Q: The target is Ragulator complex protein LAMTOR2-like, from Eumetazoa, possibly a single domain of it, and the binder is a 92-residue minibinder.
Target sequence: MLKPKVFAEMLSQANTGGVMSSMLLNNEGSLLAYSGSDVHKDKMITAAVSSNIWSAYEKGGKMAFHNEGLQYMFMDCQEGKVAVTKVSAALICIYAEETVGFGLLKLKLDTLAEHLKEPLSASMNQ
Starting binder sequence: DEVKEVIVDIEPVSAKDIDFVLKKKKKKKKKFKPKKGEKTIQPIFFYRDKSGNIYVITVTVVYSKNLSEKQVFSIIKGIAAGVILWFIKYFN

Here is the predicted structure of the unmutated complex.
Amino acid sequence: MLKPKVFAEMLSQANTGGVMSSMLLNNEGSLLAYSGSDVHKDKMITAAVSSNIWSAYEKGGKMAFHNEGLQYMFMDCQEGKVAVTKVSAALICIYAEETVGFGLLKLKLDTLAEHLKEPLSASMNQ
Amino acid sequence: DEVKEVIVDIEPVSAKDIDFVLKKKKKKKKKFKPKKGEKTIQPIFFYRDKSGNIYVITVTVVYSKNLSEKQVFSIIKGIAAGVILWFIKYFN
């Protein structure tokens, strides 16, 4: 079973090029793992907001597409950008400086998702 | 004094064009000139159907700068059902 610190180390790989923090959330919006500066104490607010918005639009997508649905969410917040995707039953959320392009954030999400897929599945099946 | 406008834009894209769509949305937003005392936020959602087609939904919210960002996030969440219903009608 992987511990939150191991997931935080995996998340840290995305924290380059203007990315300020990366986090892993469960379906309820609770923080499973975090990597980033402690100076940004609003990470819990960002996590809760991202999870709530994601859930609302994911629910609608399931109704419209019969179990296919929401792949990415990108949001240009006041102090930075948020990029979100889902892997297994967890959300990956990246918070970055507003000057970072969403295309780079998508690439970072895809890379994290690829690396976290098996560890997350194993953690949930244990 | 609150939310001034909500614009929903839907377009189908190929998977290889996602990066192009994200660049294009950034350029389109820069051309948008909000009125004095107004701010804009533009969440972008990518959906995939069973056939593998990608659809992008862009929700543009123009709001009074007196609203907190937390209030704006609550609005974005609160309109989700309406946005999705509009999306379903778009493809019927």
How does the starting design sit?

A: Structures and binding effects alike are computed here; nothing has been measured in a laboratory. In the model, three parts of the binder carry most of the interface. Strand 2 runs along the target strand from Gln71 to Asp76, pairing backbone to backbone. Helix 2 lies against target helix residues such as Ile53, Tyr57 and Ala64. Helix 1 approaches Phe74, Phe102 and Lys106, with binder Lys26 uncomfortably close to target Lys81, since both are positive. This design is the first reference.

Q: Round one is Ile18Tyr + Phe45Asn. What do the old residues touch, and what follows?

A: Ile18, on helix 1, rests against target Lys106. Phe45, on strand 2, sits among target Ile53, Tyr57, Leu70 and Met73. Predicted binding is reduced, so the reference stays. Tyr18 gains Tyr72, but Asn45 keeps only Tyr57 and Leu70. A likely reason is that a small polar amide fills this greasy pocket poorly, though the pair was not tested apart.

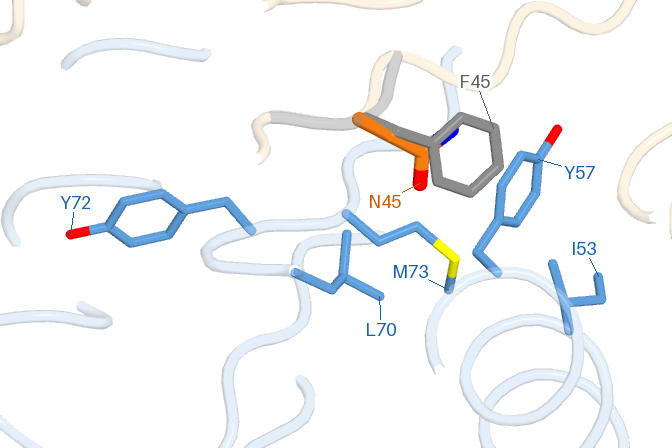
Close-up of Phe45Asn, with the old side chain gray, the new one orange and target residues Ile53, Tyr57, Leu70, Tyr72 and Met73 blue. In every panel, a dashed line is a polar contact in that particular model; the text goes by what most predictions agree on, which may be fewer bonds.

Q: Next, Pro43Val + Ser51Lys on the same reference?

A: Pro43, on strand 2, touches target Met75; Ser51, in a loop, has no steady contact. Predicted binding is unchanged, and the reference stays. Val43 reaches both Met73 and Met75, while Lys51 still touches nothing. Nearby, Ile41 loses Met75 and Asp76, which may offset the gain.

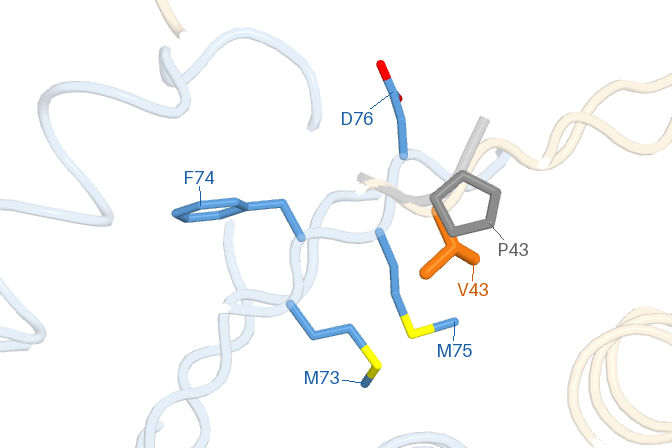
Close-up of Pro43Val beside target residues Met73, Phe74, Met75 and Asp76.

Q: What if Pro43Val comes with Lys39Pro instead?

A: Lys39, at the start of strand 2, only grazes target Gln78, and Pro43 again sits on Met75. This pair performs about the same as the reference in silico, so nothing is carried forward. Pro39 makes firmer contact with Gln78 and Val43 again spans Met73 and Met75, but Ile41 loses the same two contacts as before. Gains and losses probably balance.

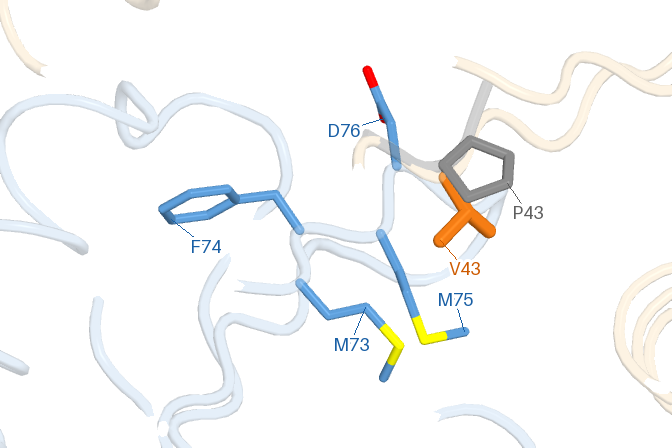
Close-up of Pro43Val from the pairing with Lys39Pro, with target residues Met73, Phe74, Met75 and Asp76.

Q: And Pro43Val + Asp49Thr + Glu69Leu?

A: Asp49, on strand 2, lies against target Phe65. Glu69, on helix 2, touches Cys77 and Gln78, and its side chain hydrogen-bonds to the backbone of Gln78. Predicted binding is again unchanged, and the reference stays. Val43 gains Met73 and Thr49 keeps Phe65, but Leu69 finds no steady partner. The extra greasy contact at 43 may be paying for the lost hydrogen bond at 69.

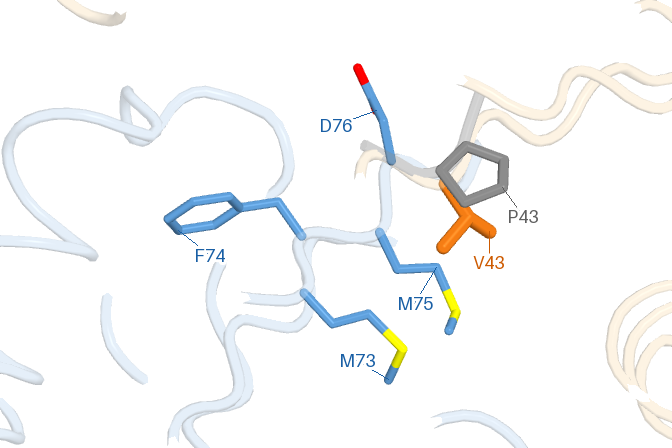
Close-up of Pro43Val from the triple substitution, with target residues Met73, Phe74, Met75 and Asp76.

Q: The next round is Arg48Thr + Lys77Leu. What is at stake there?

A: Arg48, on strand 2, pairs through its backbone with target Gly69 and lies on Gln71. Lys77, on helix 2, touches Asn52. The pair is predicted to bind worse, so the reference stays. Yet Thr48 keeps both of its contacts and Leu77 even adds Ile53. The contacts don't explain this result.

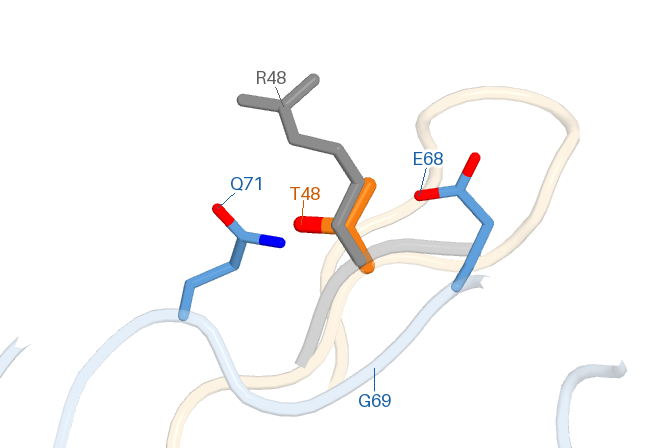
Close-up of Arg48Thr, with target residues Glu68, Gly69 and Gln71.

Q: Now Lys26Glu + Thr60Asn + Glu69Leu?

A: Lys26, on helix 1, faces the like charge of target Lys81. Thr60, on strand 3, touches nothing steadily, and Glu69 holds Cys77 and Gln78. Predicted binding is improved, and all three substitutions enter the reference. Glu26 forms a salt bridge with Lys81, touches Gly101 and Phe102, and hydrogen-bonds through its side chain to the backbone of Phe102. Leu69 touches Cys77; Asn60 touches nothing. Swapping repulsion for attraction at 26 is the likeliest reason, but no variant isolates it.

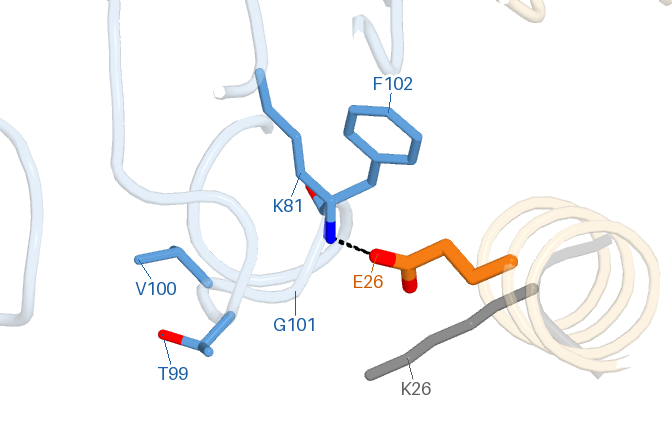
Close-up of Lys26Glu, with target residues Lys81, Thr99, Val100, Gly101 and Phe102.

Q: On that new reference, what about Leu22Tyr + Ile41Phe?

A: Leu22, on helix 1, touches target Phe74, Phe102 and Lys106; Ile41, on strand 2, touches Cys77. The pair underperforms the reference in silico by a wide margin, and the reference stays. Both newcomers actually touch more: Tyr22 adds Gly103, and Phe41 adds Met75 and Asp76. But the Glu26–Lys81 salt bridge disappears, as does Pro43's contact with Met75. The added bulk may be disturbing its neighbours.

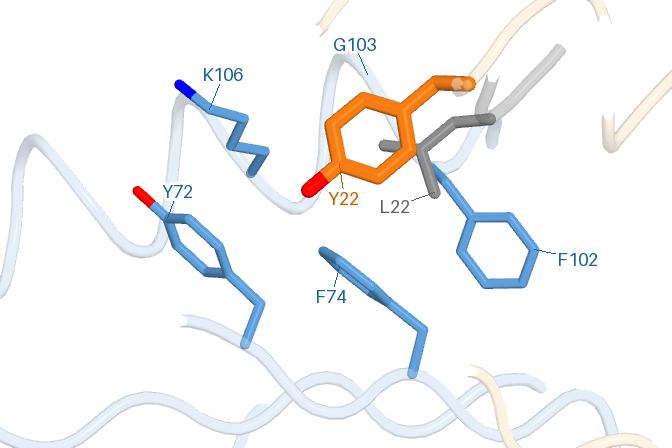
Close-up of Leu22Tyr, with target residues Tyr72, Phe74, Phe102, Gly103 and Lys106.

Q: Then Lys39Thr + Ile84His?

A: In the reference, Lys39 touches target Gln78 and forms a salt bridge with Glu79, while Ile84, on helix 2, sits on Gly60. Predicted binding is unchanged; the reference stays. Thr39 hydrogen-bonds to Gln78 but loses the salt bridge. His84 keeps Gly60, adds Tyr57, and hydrogen-bonds through its side chain to the backbone of Tyr57. The new polar contacts may make up for the lost charge pair.

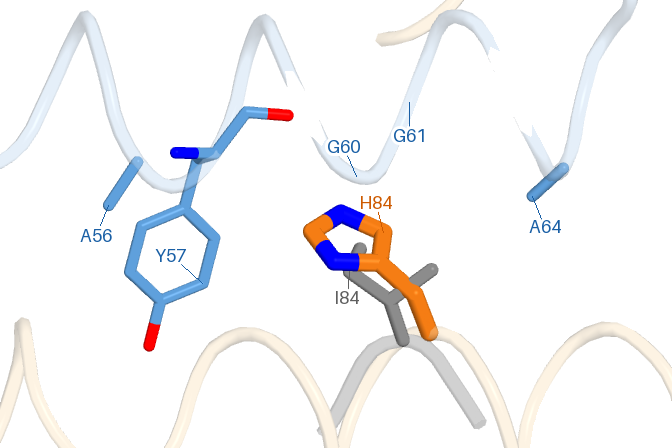
Close-up of Ile84His, with target residues Ala56, Tyr57, Gly60, Gly61 and Ala64.

Q: And Lys50Ser + Ile76Leu + Ile84Ser?

A: Lys50, in a loop, only grazes target Phe65, Asn67 and Glu68. Ile76, on helix 2, touches Ile53 and Tyr57, with a backbone hydrogen bond to Tyr57. Ile84 sits on Gly60. The trio is computed to be unfavorable, and the reference stays. Ser50 grazes the same residues, Leu76 keeps its hydrogen bond but not its side-chain contact with Tyr57, and Ser84 hardly meets Gly60. Lost greasy contact on helix 2 is a plausible cause, though the blame can't be divided.

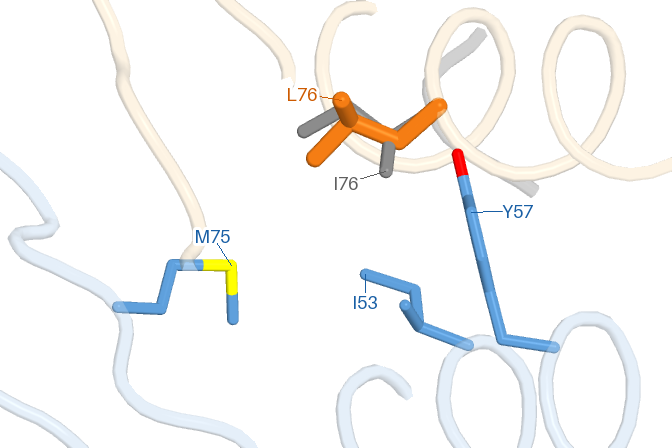
Close-up of Ile76Leu, with target residues Ile53, Tyr57 and Met75.

Q: Next, Lys39Thr + Tyr47Met?

A: Tyr47, on strand 2, touches target Tyr57, Gly61, Phe65, Gly69 and Leu70, and its side chain hydrogen-bonds to the backbone of Tyr57. Lys39 has its salt bridge with Glu79. Predicted binding holds level, and the reference stays. Met47 gives up the hydrogen bond and Gly61 but keeps the other four contacts; Thr39 only grazes Gln78. Met is greasy enough, it seems, to hold most of this patch.

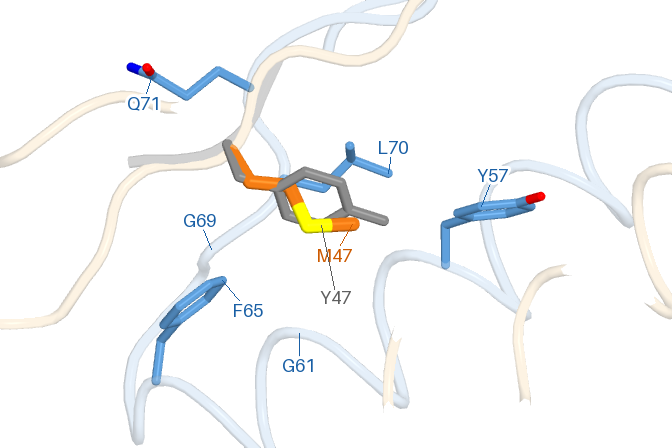
Close-up of Tyr47Met, with target residues Tyr57, Gly61, Phe65, Gly69, Leu70 and Gln71.

Q: What about Asp1Asn + Ile44Val + Ile84Ser?

A: Asp1, in a loop, touches nothing steadily. Ile44, on strand 2, pairs through its backbone with target Phe74 and touches Phe102; Ile84 sits on Gly60. This set is predicted to bind worse than the reference, which stays. Val44 keeps the backbone pairing but loses Phe102, Ser84 only skims Gly60, and Asn1 touches nothing. Smaller side chains probably cover less greasy surface, but which one matters more is unknown.

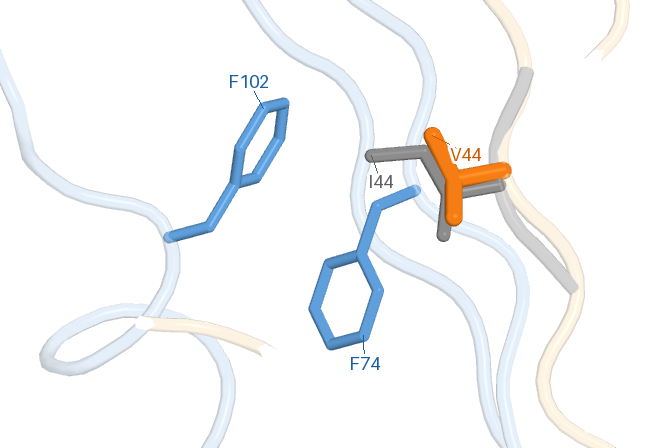
Close-up of Ile44Val, with target residues Phe74 and Phe102.

Q: Now Pro43Val + Arg48Glu?

A: Pro43 touches target Met75; Arg48 pairs through its backbone with Gly69 and lies on Gln71. The pair outperforms the reference in silico, and both substitutions join it. Val43 adds Met73, and Glu48 keeps exactly the contacts Arg48 had. Elsewhere, binder Lys29 gains a salt bridge with target Glu98, while Leu22 loses Lys106. The contacts at 48 don't explain the gain, and the pair was not split.

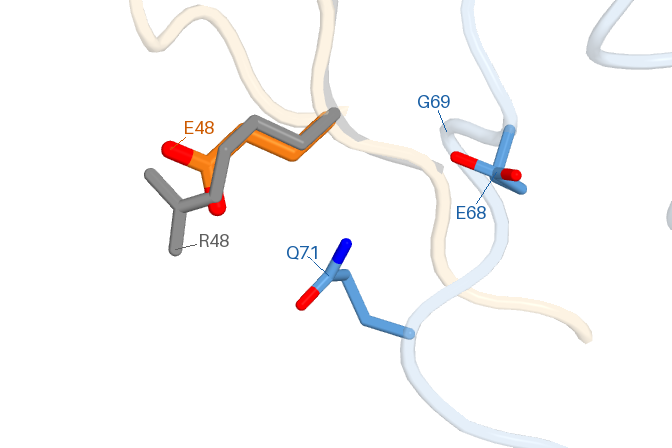
Close-up of Arg48Glu, with target residues Glu68, Gly69 and Gln71.

Q: With that reference, what does Lys77Leu + Phe91Val do?

A: Lys77 touches target Asn52, and Phe91, near the end of helix 2, has no steady contact. Predicted binding is unchanged, so the reference stays. Leu77 still touches Asn52, and Val91 meets Phe65, but Lys29 loses its salt bridge with Glu98 and Ala80 loses Ala56. These small shifts may cancel.

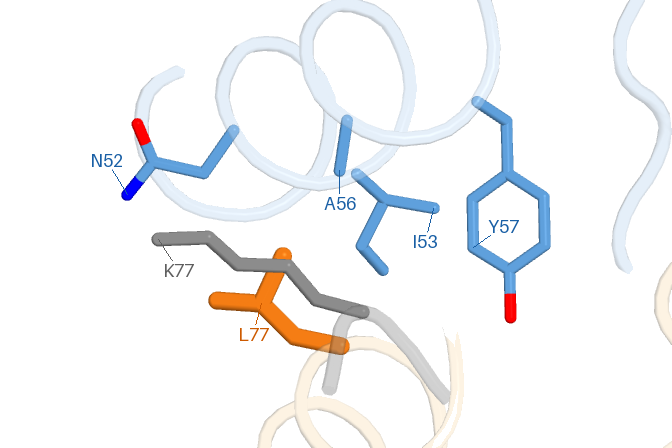
Close-up of Lys77Leu, with target residues Asn52, Ile53, Ala56 and Tyr57.

Q: And Tyr47Leu + Phe87Met?

A: Tyr47 has the same five contacts and hydrogen bond as before; Phe87, on helix 2, lies on target Phe65. The result is level with the reference in silico, and the reference stays. Leu47 keeps only Phe65 and Leu70, and Met87 keeps Phe65. Both replacements remain greasy, which may be why the losses cost so little.

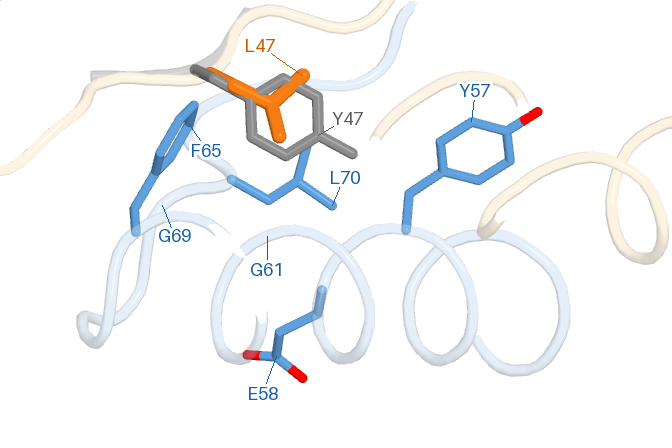
Close-up of Tyr47Leu, with target residues Tyr57, Glu58, Gly61, Phe65, Gly69 and Leu70.

Q: Next, Glu26Gln + Pro34Gln + Phe73Ile?

A: Glu26 holds its salt bridge with target Lys81 and its contacts with Gly101 and Phe102. Pro34, in a loop, grazes Gln78. Phe73, on helix 2, touches Val49, Ile53, Met75 and Cys77. Predicted binding is reduced, and the reference stays. Gln26 keeps only Phe102, Ile73 keeps only Val49 and Ile53, and Gln34 touches nothing. Gln has no charge to offer Lys81, and Ile is smaller than Phe; either could contribute.

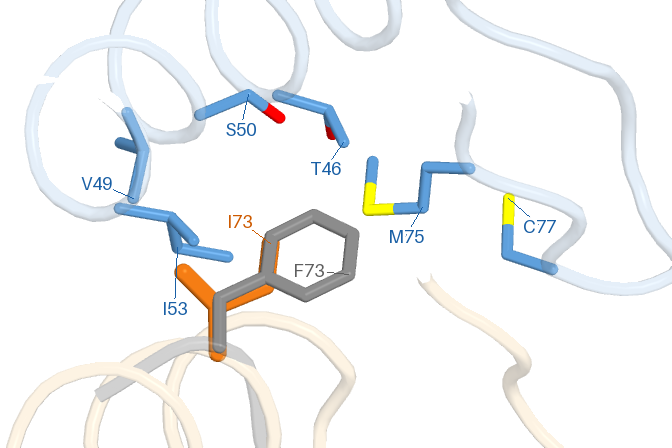
Close-up of Phe73Ile, with target residues Thr46, Val49, Ser50, Ile53, Met75 and Cys77.

Q: And Tyr47Lys + Val83Leu?

A: Tyr47 is again the residue with five contacts and a hydrogen bond; Val83, on helix 2, touches target Tyr57. The pair is computed to be unfavorable, and the reference stays. Lys47 makes a salt bridge with Glu68 but loses Gly61, Phe65, Gly69 and Leu70. Leu83 still touches Tyr57. A charged side chain probably suits this greasy patch poorly, even with a partner nearby.

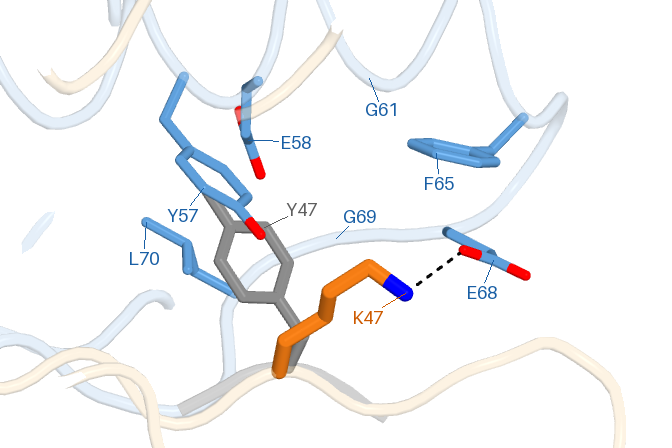
Close-up of Tyr47Lys, with target residues Tyr57, Glu58, Gly61, Phe65, Glu68, Gly69 and Leu70.

Q: Which design is best overall?

A: The reference from the Pro43Val + Arg48Glu round. It carries Lys26Glu, Pro43Val, Arg48Glu, Thr60Asn and Glu69Leu, and is predicted to bind better than the starting design.
Final binder sequence: DEVKEVIVDIEPVSAKDIDFVLKKKEKKKKKFKPKKGEKTIQVIFFYEDKSGNIYVITVNVVYSKNLSLKQVFSIIKGIAAGVILWFIKYFN

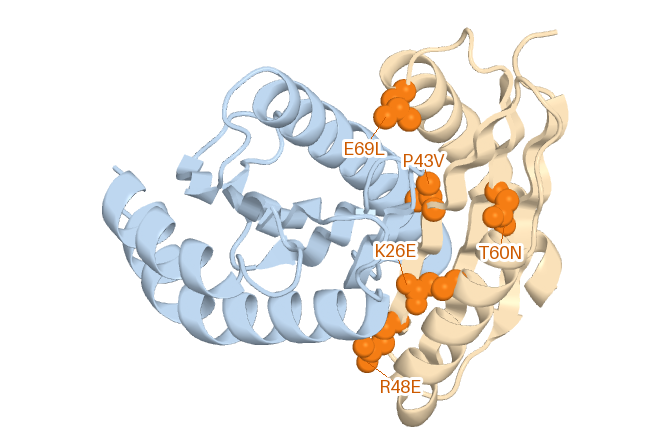
The whole final complex, with the target pale blue, the binder pale orange and the side chains that differ from the start as orange spheres.

Q: So what does this target want from a binder?

A: The predictions favor a greasy core framed by well-placed charge. On strand 2, they favor Phe at 45 and Ile at 44, while 47 accepts Tyr, Met or Leu but not, it seems, Lys. Val at 43 is tolerated or better. On helix 2, Phe73 and Ile76 look worth keeping; at 84, Ile or His holds up, whereas Ser appears only in losing sets. On helix 1, a negative side chain at 26 suits target Lys81, and Lys29 can reach Asp76 and Glu98.

What to avoid is a like charge facing Lys81, small or polar replacements in the greasy core, and extra bulk at 22 and 41 together. Position 48 favors Glu over Arg or Thr, for reasons the contacts don't show. Because every round combined substitutions, each of these lessons is a lead to test singly.